# Designing a minibinder against a Mesorhizobium DUF1795 protein

The target is a DUF1795 domain-containing protein from Mesorhizobium, possibly a single domain of it. Its binding site spans several strands and neighboring loops, mixing hydrophobic side chains with charged and polar ones.

Target sequence: MAEEPIKWVVSTVGRSQIEIPSLFAEGKVEPLYEFSVGLTFTPKNYPGAQFRQYEGSGTITPFEYIARMLVDSNEDYEDQKADYERNHPGDKVTYTFDEPTIGAVSGSHAYGSINYYGMCRKLDADNIICFDITWKKKDRAIFKPIAERIARSFDKDK

The first lead is a 66-residue minibinder with two helices: MRRRRRRRFEEFIEEFLEKFAEDVRKRARKKKGGRFTYEELAKGLRLAARRFVLFIELVEKELKRR

Predicted starting complex, target first:
């Protein structure tokens, strides 16, 4: 009811340590696509919101990795981007960042009702670390600043 | 329901194997002829083993959480 100060705590998965808000209560172990494993956090008071922190395997770029997790798990984003909105009505990619060692994407699904942001960083030739966060449109004022803060913290992680 | 059902150790293993098989099938669909070379299999298995070790560490933490 009354807004409480958000505490920030460190979450560790493999070789990544990320400061996350304490409203992401319990992380549950999940195997994920592209031979990833990690934790999924679902805050109690925000249905449909989720944070995931994972370590993955593969030789594709960090951008293609995070795009497979958030945009489309079946096709490389670079192959489909010219026709993406036509072929996926109600979905949108609003931001991409594609560098050799770091990649990020943001966008929406379900006609804007579900929003996402995610980022991956390369550890070595075969390993990456990632996070992503999803929230409902109505909770944007809470989760967009959280996503931005996590992204800044993630860049500085050793 | 406030009491979460806790997954047993074998259920975690089943989830990992199911996801791994799904990933293998997705990669095979993108391959000409639907098959992997020996080198691809060996590399994929080494990467999966690294992820399995991490997975077990996370499972142990979850099962010990009280």
């Amino acid at each position: 009811m009354a807004e409480e100060p958000i505490k920030w705590v460190v979450s560790t998965v493999g070789r990544s340590q990320i400061e996350i808000p304490s409203l992401f209560a319990e992380g549950k172990v999940e195997p994920l696509y592209e031979f990833s494993v990690g934790l999924t956090f679902t805050p109690k008071n925000y249905p449909g919101a989720q944070f995931r922190q994972y370590e993955g395997s593969g030789t594709i770029t960090p951008f293609e990795y995070i795009a497979r997790m958030l945009v489309d798990s079946n096709e490389d984003y670079e192959d489909q981007k010219a026709d993406y909105e036509r072929n996926h009505p109600g979905d949108k990619v609003t931001y991409t960042f594609d560098e050799p060692t770091i990649g990020a994407v943001s966008g929406s699904h379900a006609y804007g009702s579900i929003n996402y942001y995610g980022m991956c960083r390369k550890l070595d030739a075969d390993n990456i670390i990632c996070f992503d966060i999803t929230w409902k449109k109505k909770d944007r004022a809470i989760f967009k600043p959280i996503a931005e803060r996590i992204a800044r913290s993630f860049d500085k992680d050793k | 329901m406030r009491r979460r059902r806790r997954r047993r150790f074998e259920e975690f293993i089943e989830e990992f194997l199911e996801k791994f098989a799904e990933d293998v099938r997705k990669r095979a669909r993108k391959k000409k002829g639907g098959r992997f070379t020996y080198e691809e299999l060996a590399k994929g298995l080494r990467l999966a083993a690294r992820r399995f070790v991490l997975f077990i560490e996370l499972v142990e933490k979850e099962l010990k959480r009280r």

All structures and binding outcomes here are computed, not measured. Mutations always refer to the binder, and each mutant is built from and compared with the current lead, the best design so far.

## The Val29 strand and the Tyr33 loop

Does the mutant with arginine 7 to glycine and phenylalanine 12 to tryptophan lose affinity? Yes, a large loss is predicted, and the lead stays. In the lead, Arg7 hydrogen-bonds to the backbone of target Val29, and Phe12 packs against the same residue. Glycine has no side chain to offer and tryptophan may crowd the spot, but the mutant has no reliable pose to check.

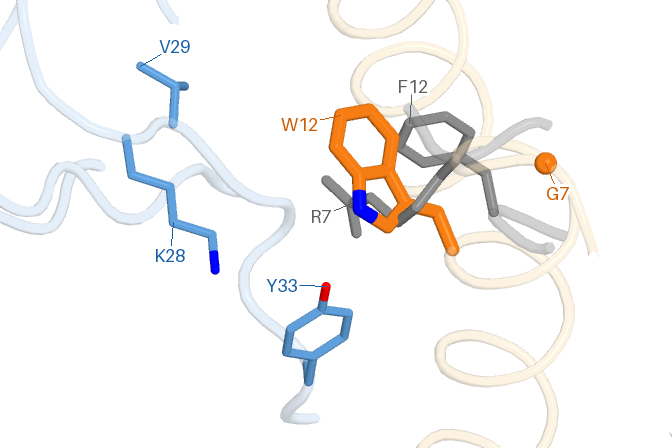
Phenylalanine 12 to tryptophan and arginine 7 to glycine near target Lys28, Val29 and Tyr33, with old side chains gray, new ones orange and target residues blue. Throughout, dashed lines are the polar contacts of just the one model drawn; the discussion ignores those that don't recur across predictions.

Are aspartate 23 to asparagine, lysine 26 to arginine, lysine 30 to arginine and arginine 51 to alanine likely to hurt the interaction? No, they are predicted to help, and all four enter the current lead. Asn23 hydrogen-bonds to the backbone of target Leu32 and Glu34, where aspartate bonded to Glu34 and Phe35. Arg26 keeps a hydrogen bond to target Ser73 and adds packing on Tyr33. Arg30, still near the like-charged target Arg68, gains a salt bridge to Asp76 and a bond to the Ser73 backbone. Ala51 gives up arginine's bonds to target Glu55, Gly56 and Asn127. The gains in helix 1 may outweigh that loss, though no mutation can be credited alone.

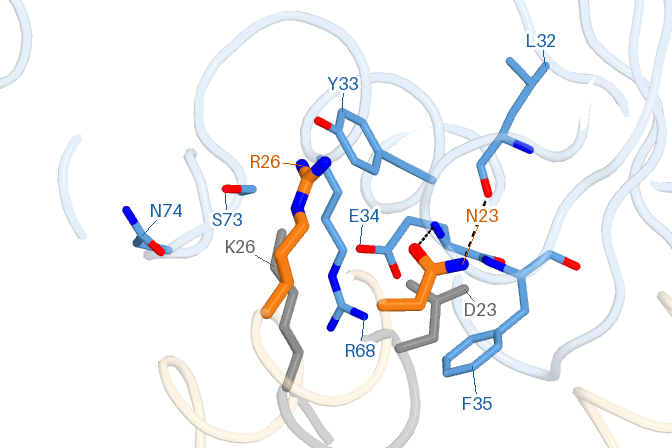
Aspartate 23 to asparagine and lysine 26 to arginine, with target Leu32, Tyr33, Glu34, Phe35 and Ser73.

Assume glutamate 22 to lysine and arginine 27 to proline are introduced. Is binding predicted to drop? Yes, steeply, so neither is kept. The lead's Glu22 hydrogen-bonds to target Tyr33, while its Arg27 lies near target Arg68. No dependable complex emerges; proline probably disrupts helix 1, and the charge reversal may cost the tyrosine bond.

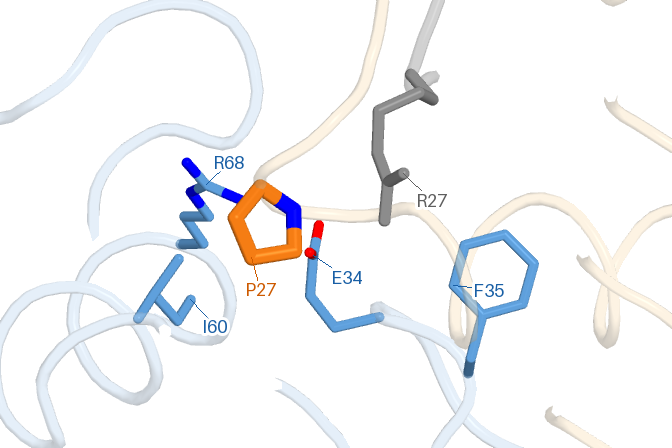
Arginine 27 to proline, laid onto the earlier design's pose near target Glu34, Phe35 and Arg68.

What do lysine 19 to alanine, arginine 27 to tryptophan, leucine 54 to glutamate and valine 59 to leucine do to the complex? They weaken it greatly in the prediction, and the lead stands. Lys19 lies along target Pro31, Leu32 and Tyr33, and Leu54 against Val37 and Glu55; Arg27 and Val59 contribute little packing. The mutant's placement is uncertain, but alanine would shrink the first contact and glutamate would put acid beside acid at the second.

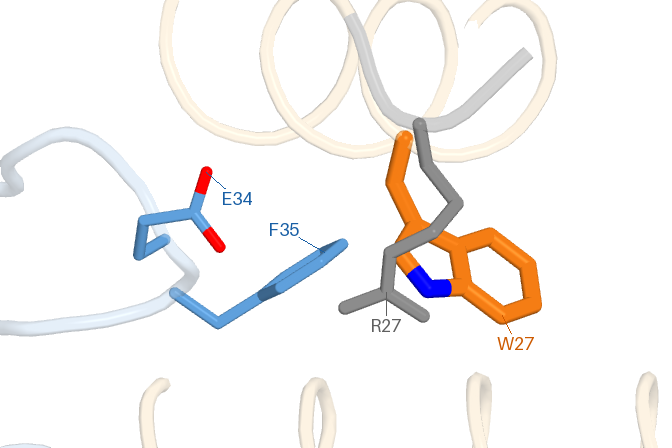
Arginine 27 to tryptophan, laid onto the earlier design's pose beside target Glu34 and Phe35.

## Around Phe35 and Val37

True or false: phenylalanine 16 to isoleucine with leucine 47 to glutamate would boost affinity. False; predicted affinity falls sharply, and both are dropped. Phe16 only grazes target Pro31 and Val37, whereas Leu47 packs on Phe35 and Ser57. With no trustworthy pose, one plausible reason is that glutamate is unwelcome near target Glu34.

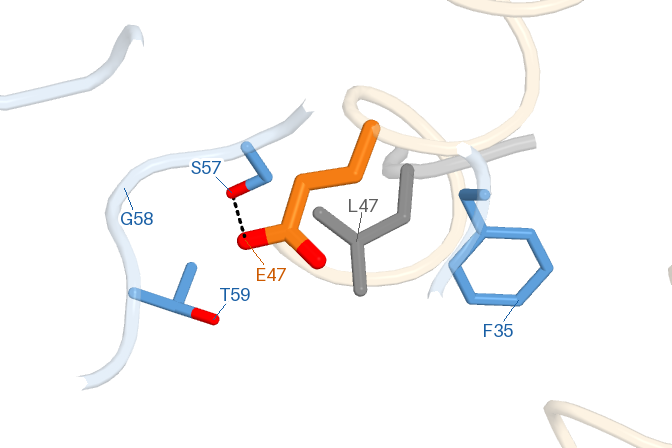
Leucine 47 to glutamate, with target Phe35, Ser57, Gly58 and Thr59.

Does the mutant with phenylalanine 20 to leucine and leucine 54 to alanine lose affinity? Yes, the expected loss is large, and the lead is unchanged. Phe20 rests on target Phe35, and Leu54 on Val37 and Glu55. Both replacements are smaller, so lost hydrophobic packing may be why the mutant finds no convincing position.

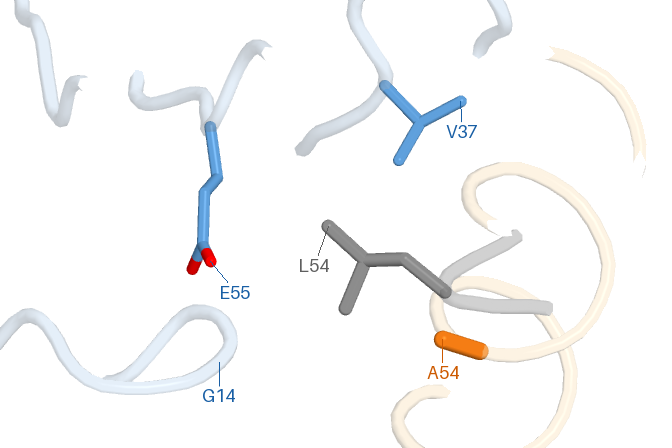
Leucine 54 to alanine, laid onto the earlier design's pose near target Gly14, Val37 and Glu55.

Are glutamate 22 to alanine, arginine 26 to glutamate, arginine 30 to tyrosine and alanine 51 to phenylalanine likely to hurt binding? Yes, they are predicted to hurt it badly, and none is adopted. The first three replace the residues that bond to target Tyr33, Ser73 and Asp76. The last adds bulk where alanine just brushes target Phe35 and Val37. The mutant cannot be placed reliably, leaving the cause open.

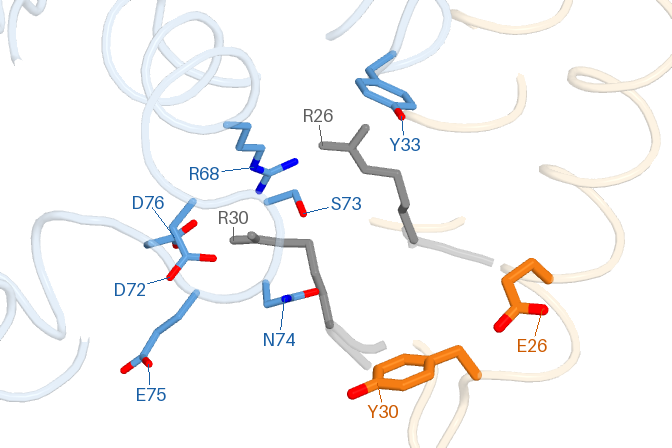
Arginine 30 to tyrosine and arginine 26 to glutamate, laid onto the earlier design's pose near target Tyr33, Arg68, Ser73 and Asp76.

Suppose lysine 43 to glutamate and leucine 47 to arginine are introduced. Is binding predicted to drop? No, it is predicted to rise greatly, and this mutant becomes the current lead. Arg47 keeps leucine's packing on target Phe35 and Ser57, adds a salt bridge to Glu34, and hydrogen-bonds to the backbone of Glu34 and Ser57. Arginine suits such a spot because its stem packs while its charged tip bonds. Glu43 loses lysine's hydrogen bond to target Thr59 and makes little contact. Arg47 is thus the likelier contributor, though it is never tested alone.

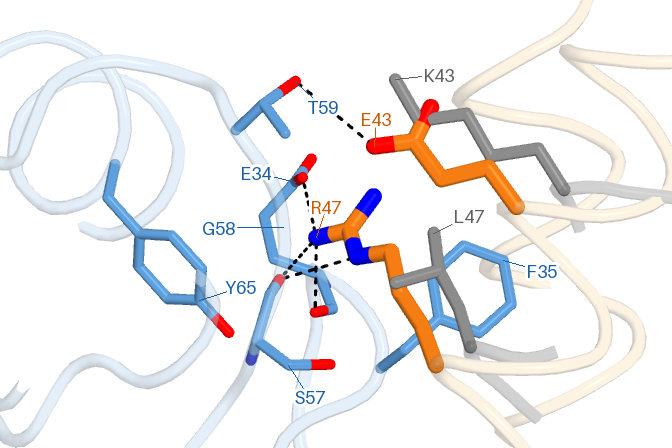
Leucine 47 to arginine and lysine 43 to glutamate, with target Glu34, Phe35, Ser57 and Thr59.

## The strand surface and the loop backbone

What do arginine 26 to alanine, alanine 51 to glycine, leucine 54 to tyrosine and arginine 66 to leucine do to the complex? They weaken the modelled complex greatly and are discarded. Ala26 loses arginine's hold on target Tyr33 and Ser73. Tyr54 leaves target Val37 and Glu55 to bond with the backbone from Thr12 to Gly14, and the binder shifts, losing Arg7's bond to target Val29. Gly51 makes only faint contact, and position 66 has no steady contact either way. The new bonds apparently cannot repay the losses.

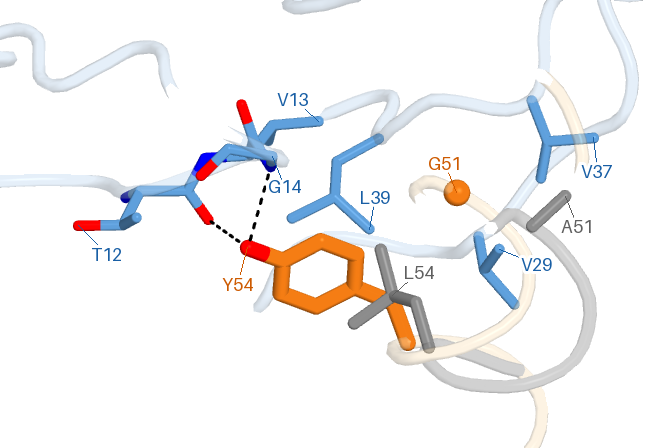
Leucine 54 to tyrosine and alanine 51 to glycine near target Thr12, Val13, Gly14 and Val37, with the old binder laid onto the new pose.

True or false: asparagine 23 to aspartate with lysine 32 to phenylalanine would boost affinity. False; computed affinity goes far down, and the lead stays. Position 32 has no steady target contact before or after, which points tentatively to position 23. Unlike asparagine, aspartate cannot donate a side-chain hydrogen bond. It trades the backbone bond to target Leu32 for one to Phe35 and brings negative charge close to Glu34. The bonds from Glu22 to target Tyr33 and from Arg26 to target Ser73 also disappear.

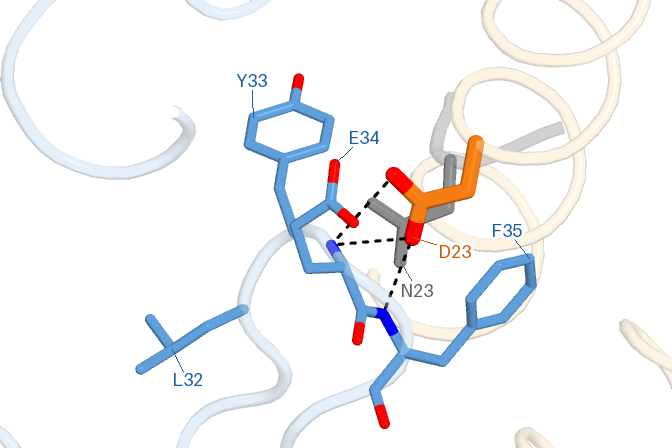
Asparagine 23 to aspartate, with target Leu32, Tyr33, Glu34 and Phe35.

Does the mutant with arginine 7 to methionine, alanine 48 to serine, alanine 51 to glycine and arginine 65 to phenylalanine lose affinity? Yes, it is predicted to lose a great deal, and it is set aside. No credible pose results. Methionine cannot reproduce Arg7's bond to the target Val29 backbone, nor phenylalanine Arg65's salt bridge to target Glu26. The alanines only skim target Phe35, but replacing them may loosen helix 2.

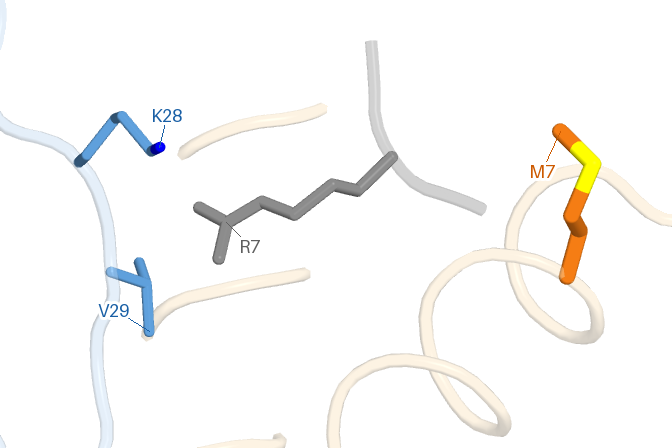
Arginine 7 to methionine, laid onto the earlier design's pose beside target Lys28 and Val29.

Are arginine 26 to lysine, alanine 48 to glycine, leucine 54 to isoleucine and phenylalanine 55 to tyrosine likely to hurt the interaction? No, it is predicted to stay about the same, so the lead is retained. Lys26 still packs on target Tyr33 and bonds to Ser73, while Gly48, like alanine, scarcely meets Phe35. Ile54 keeps target Val37 and Glu55, and Tyr55 still covers Val29, Glu30, Pro31 and Val37. Similar side chains seem to do similar jobs here.

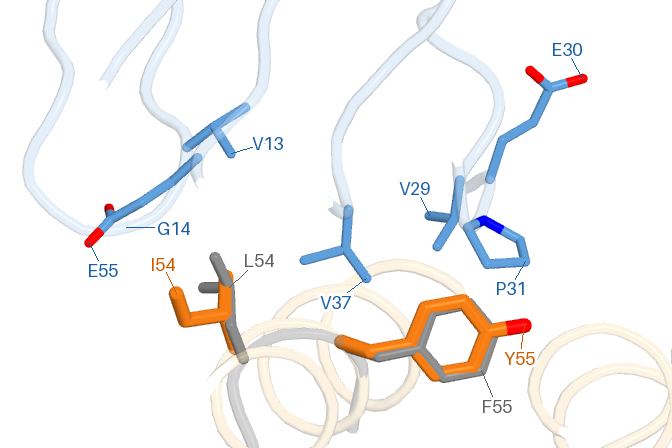
Phenylalanine 55 to tyrosine and leucine 54 to isoleucine, with target Val29, Pro31, Val37 and Glu55.

Assume glycine 44 to valine and leucine 54 to isoleucine are introduced. Is binding predicted to drop? Yes, and the lead remains. Ile54 again preserves leucine's contacts and is tolerated in the previous mutant, so suspicion falls on Val44. It packs on target Phe35, which glycine hardly reaches, but its branched side chain may crowd the ring or strain the helix.

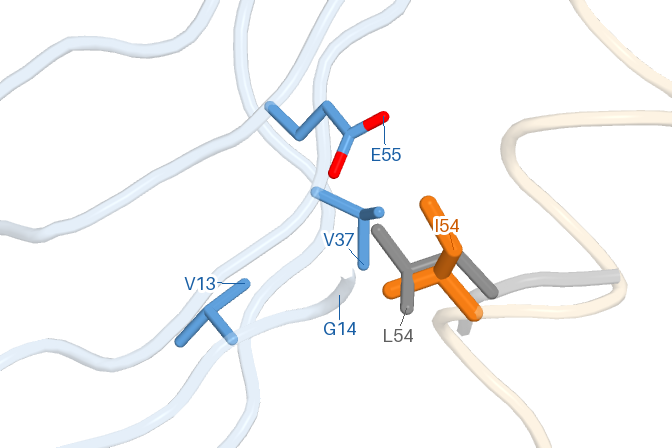
Leucine 54 to isoleucine, with target Val13, Gly14, Val37 and Glu55.

What do phenylalanine 12 to tyrosine and phenylalanine 55 to tyrosine do to the complex? They are predicted to weaken it, and neither is kept. Position 12 only grazes target Val29 with either ring, and Tyr55 retains its packing except on target Glu30. Farther off, Arg26 and Arg30 lose their bonds to target Ser73. Tyr55 is tolerated earlier, so Tyr12 or the pairing may be responsible; the local contacts do not explain the result.

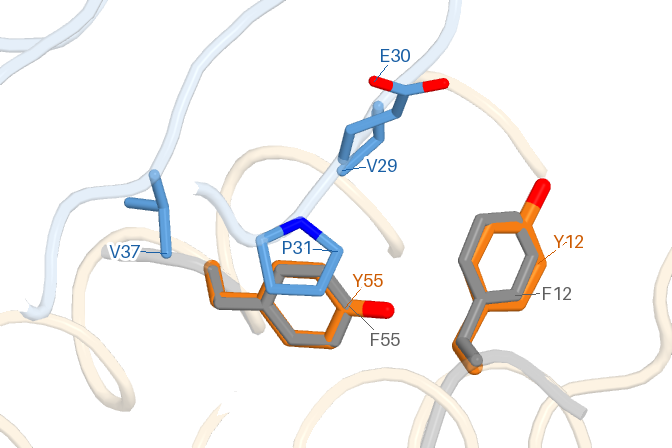
Phenylalanine 55 to tyrosine and phenylalanine 12 to tyrosine, with target Val29, Glu30, Pro31 and Val37.

## The rim of the site

True or false: glutamate 15 to arginine, phenylalanine 20 to valine, lysine 32 to glutamate and arginine 50 to tyrosine would boost affinity. False; predicted affinity goes down, and the lead holds. Arg15 and Val20 largely give up the packing on target Pro31 and Phe35, respectively, and position 32 still has no steady contact. Tyr50 exchanges a salt bridge to target Asp126 for a hydrogen bond to Glu55 and nearby packing, which apparently does not compensate.

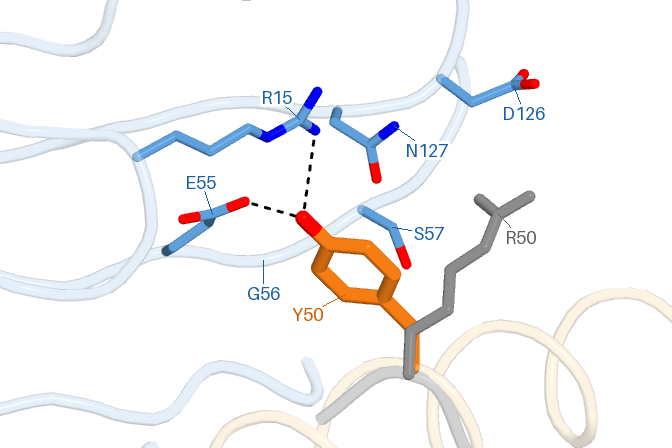
Arginine 50 to tyrosine, with target Glu55, Ser57, Asp126 and Asn127.

Does the mutant with arginine 26 to glutamine, arginine 29 to lysine, glutamate 43 to arginine and arginine 65 to tryptophan lose affinity? Yes, the computed loss is large, and all four are dropped. Gln26 bonds to target Ser73 and Asn74 but leaves Tyr33. Lys29 loses the bond to target Asn74, Trp65 loses the salt bridge to Glu26, and Arg43 loses even glutamate's light contact. These losses probably add up.

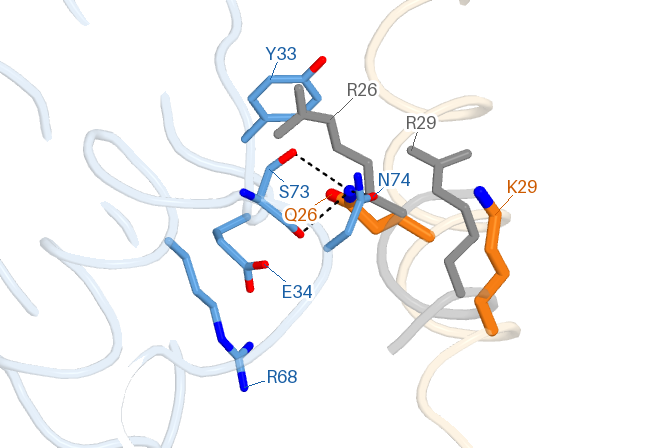
Arginine 26 to glutamine and arginine 29 to lysine, with target Tyr33, Ser73 and Asn74.

Are arginine 4 to phenylalanine, arginine 29 to tyrosine, glycine 44 to alanine and arginine 65 to lysine likely to hurt binding? Yes, weaker binding is expected, and the lead stays. Tyr29 loses the bond to target Asn74, and Lys65, although still positive, loses the salt bridge to Glu26. Ala44 adds packing on target Phe35, as valine does, again without an overall gain. Position 4 has no steady contact in either form.

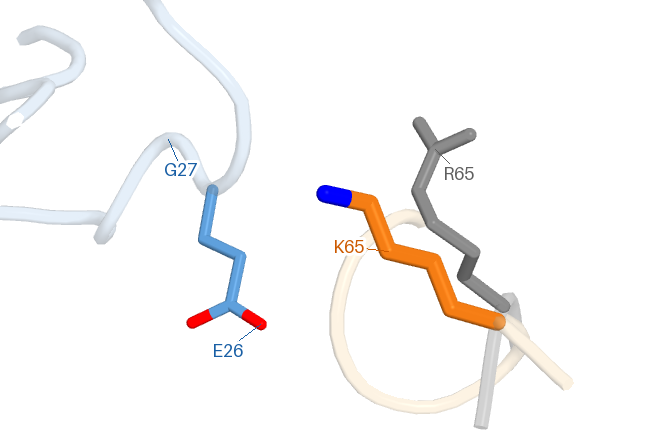
Arginine 65 to lysine, with target Glu26 and Gly27.

## What this target wants

The best design overall is predicted to bind far better than the start. It carries aspartate 23 to asparagine, lysine 26 to arginine, lysine 30 to arginine, lysine 43 to glutamate, leucine 47 to arginine and arginine 51 to alanine.

Final sequence: MRRRRRRRFEEFIEEFLEKFAENVRRRARRKKGGRFTYEELAEGLRRAARAFVLFIELVEKELKRR

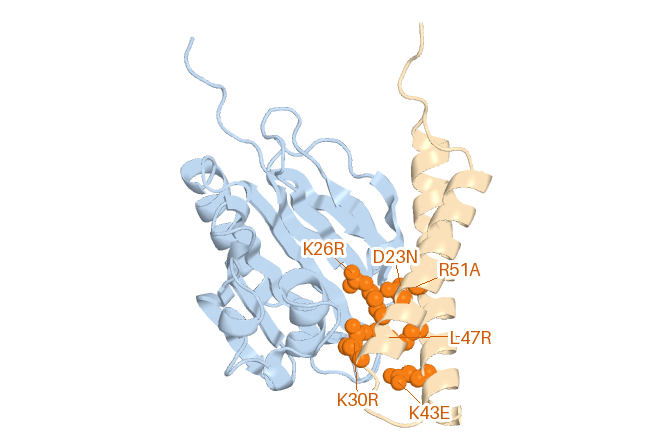
The whole final complex, with the target pale blue, the binder pale orange and side chains that differ from the start as orange spheres.

The predictions favor a hydrophobic center: binder Phe20 on target Phe35, leucine or isoleucine at 54 on target Val37, and an aromatic ring at 55 over target Val29 and Pro31. Around it they favor Arg47 pairing with target Glu34, neutral Asn23 bonding to the loop backbone, and arginine or lysine at 26 spanning target Tyr33 and Ser73. At the rim they favor keeping Arg7, Arg29, Arg30, Arg50 and Arg65, which bond to target Val29, Asn74, Ser73, Asp126 and Glu26, respectively.

Because every mutant combines mutations, the cautions are inferences. The predictions favor avoiding acids at binder positions 23, 47 and 54, proline within helix 1, smaller residues at 20, and anything larger than glycine at 44.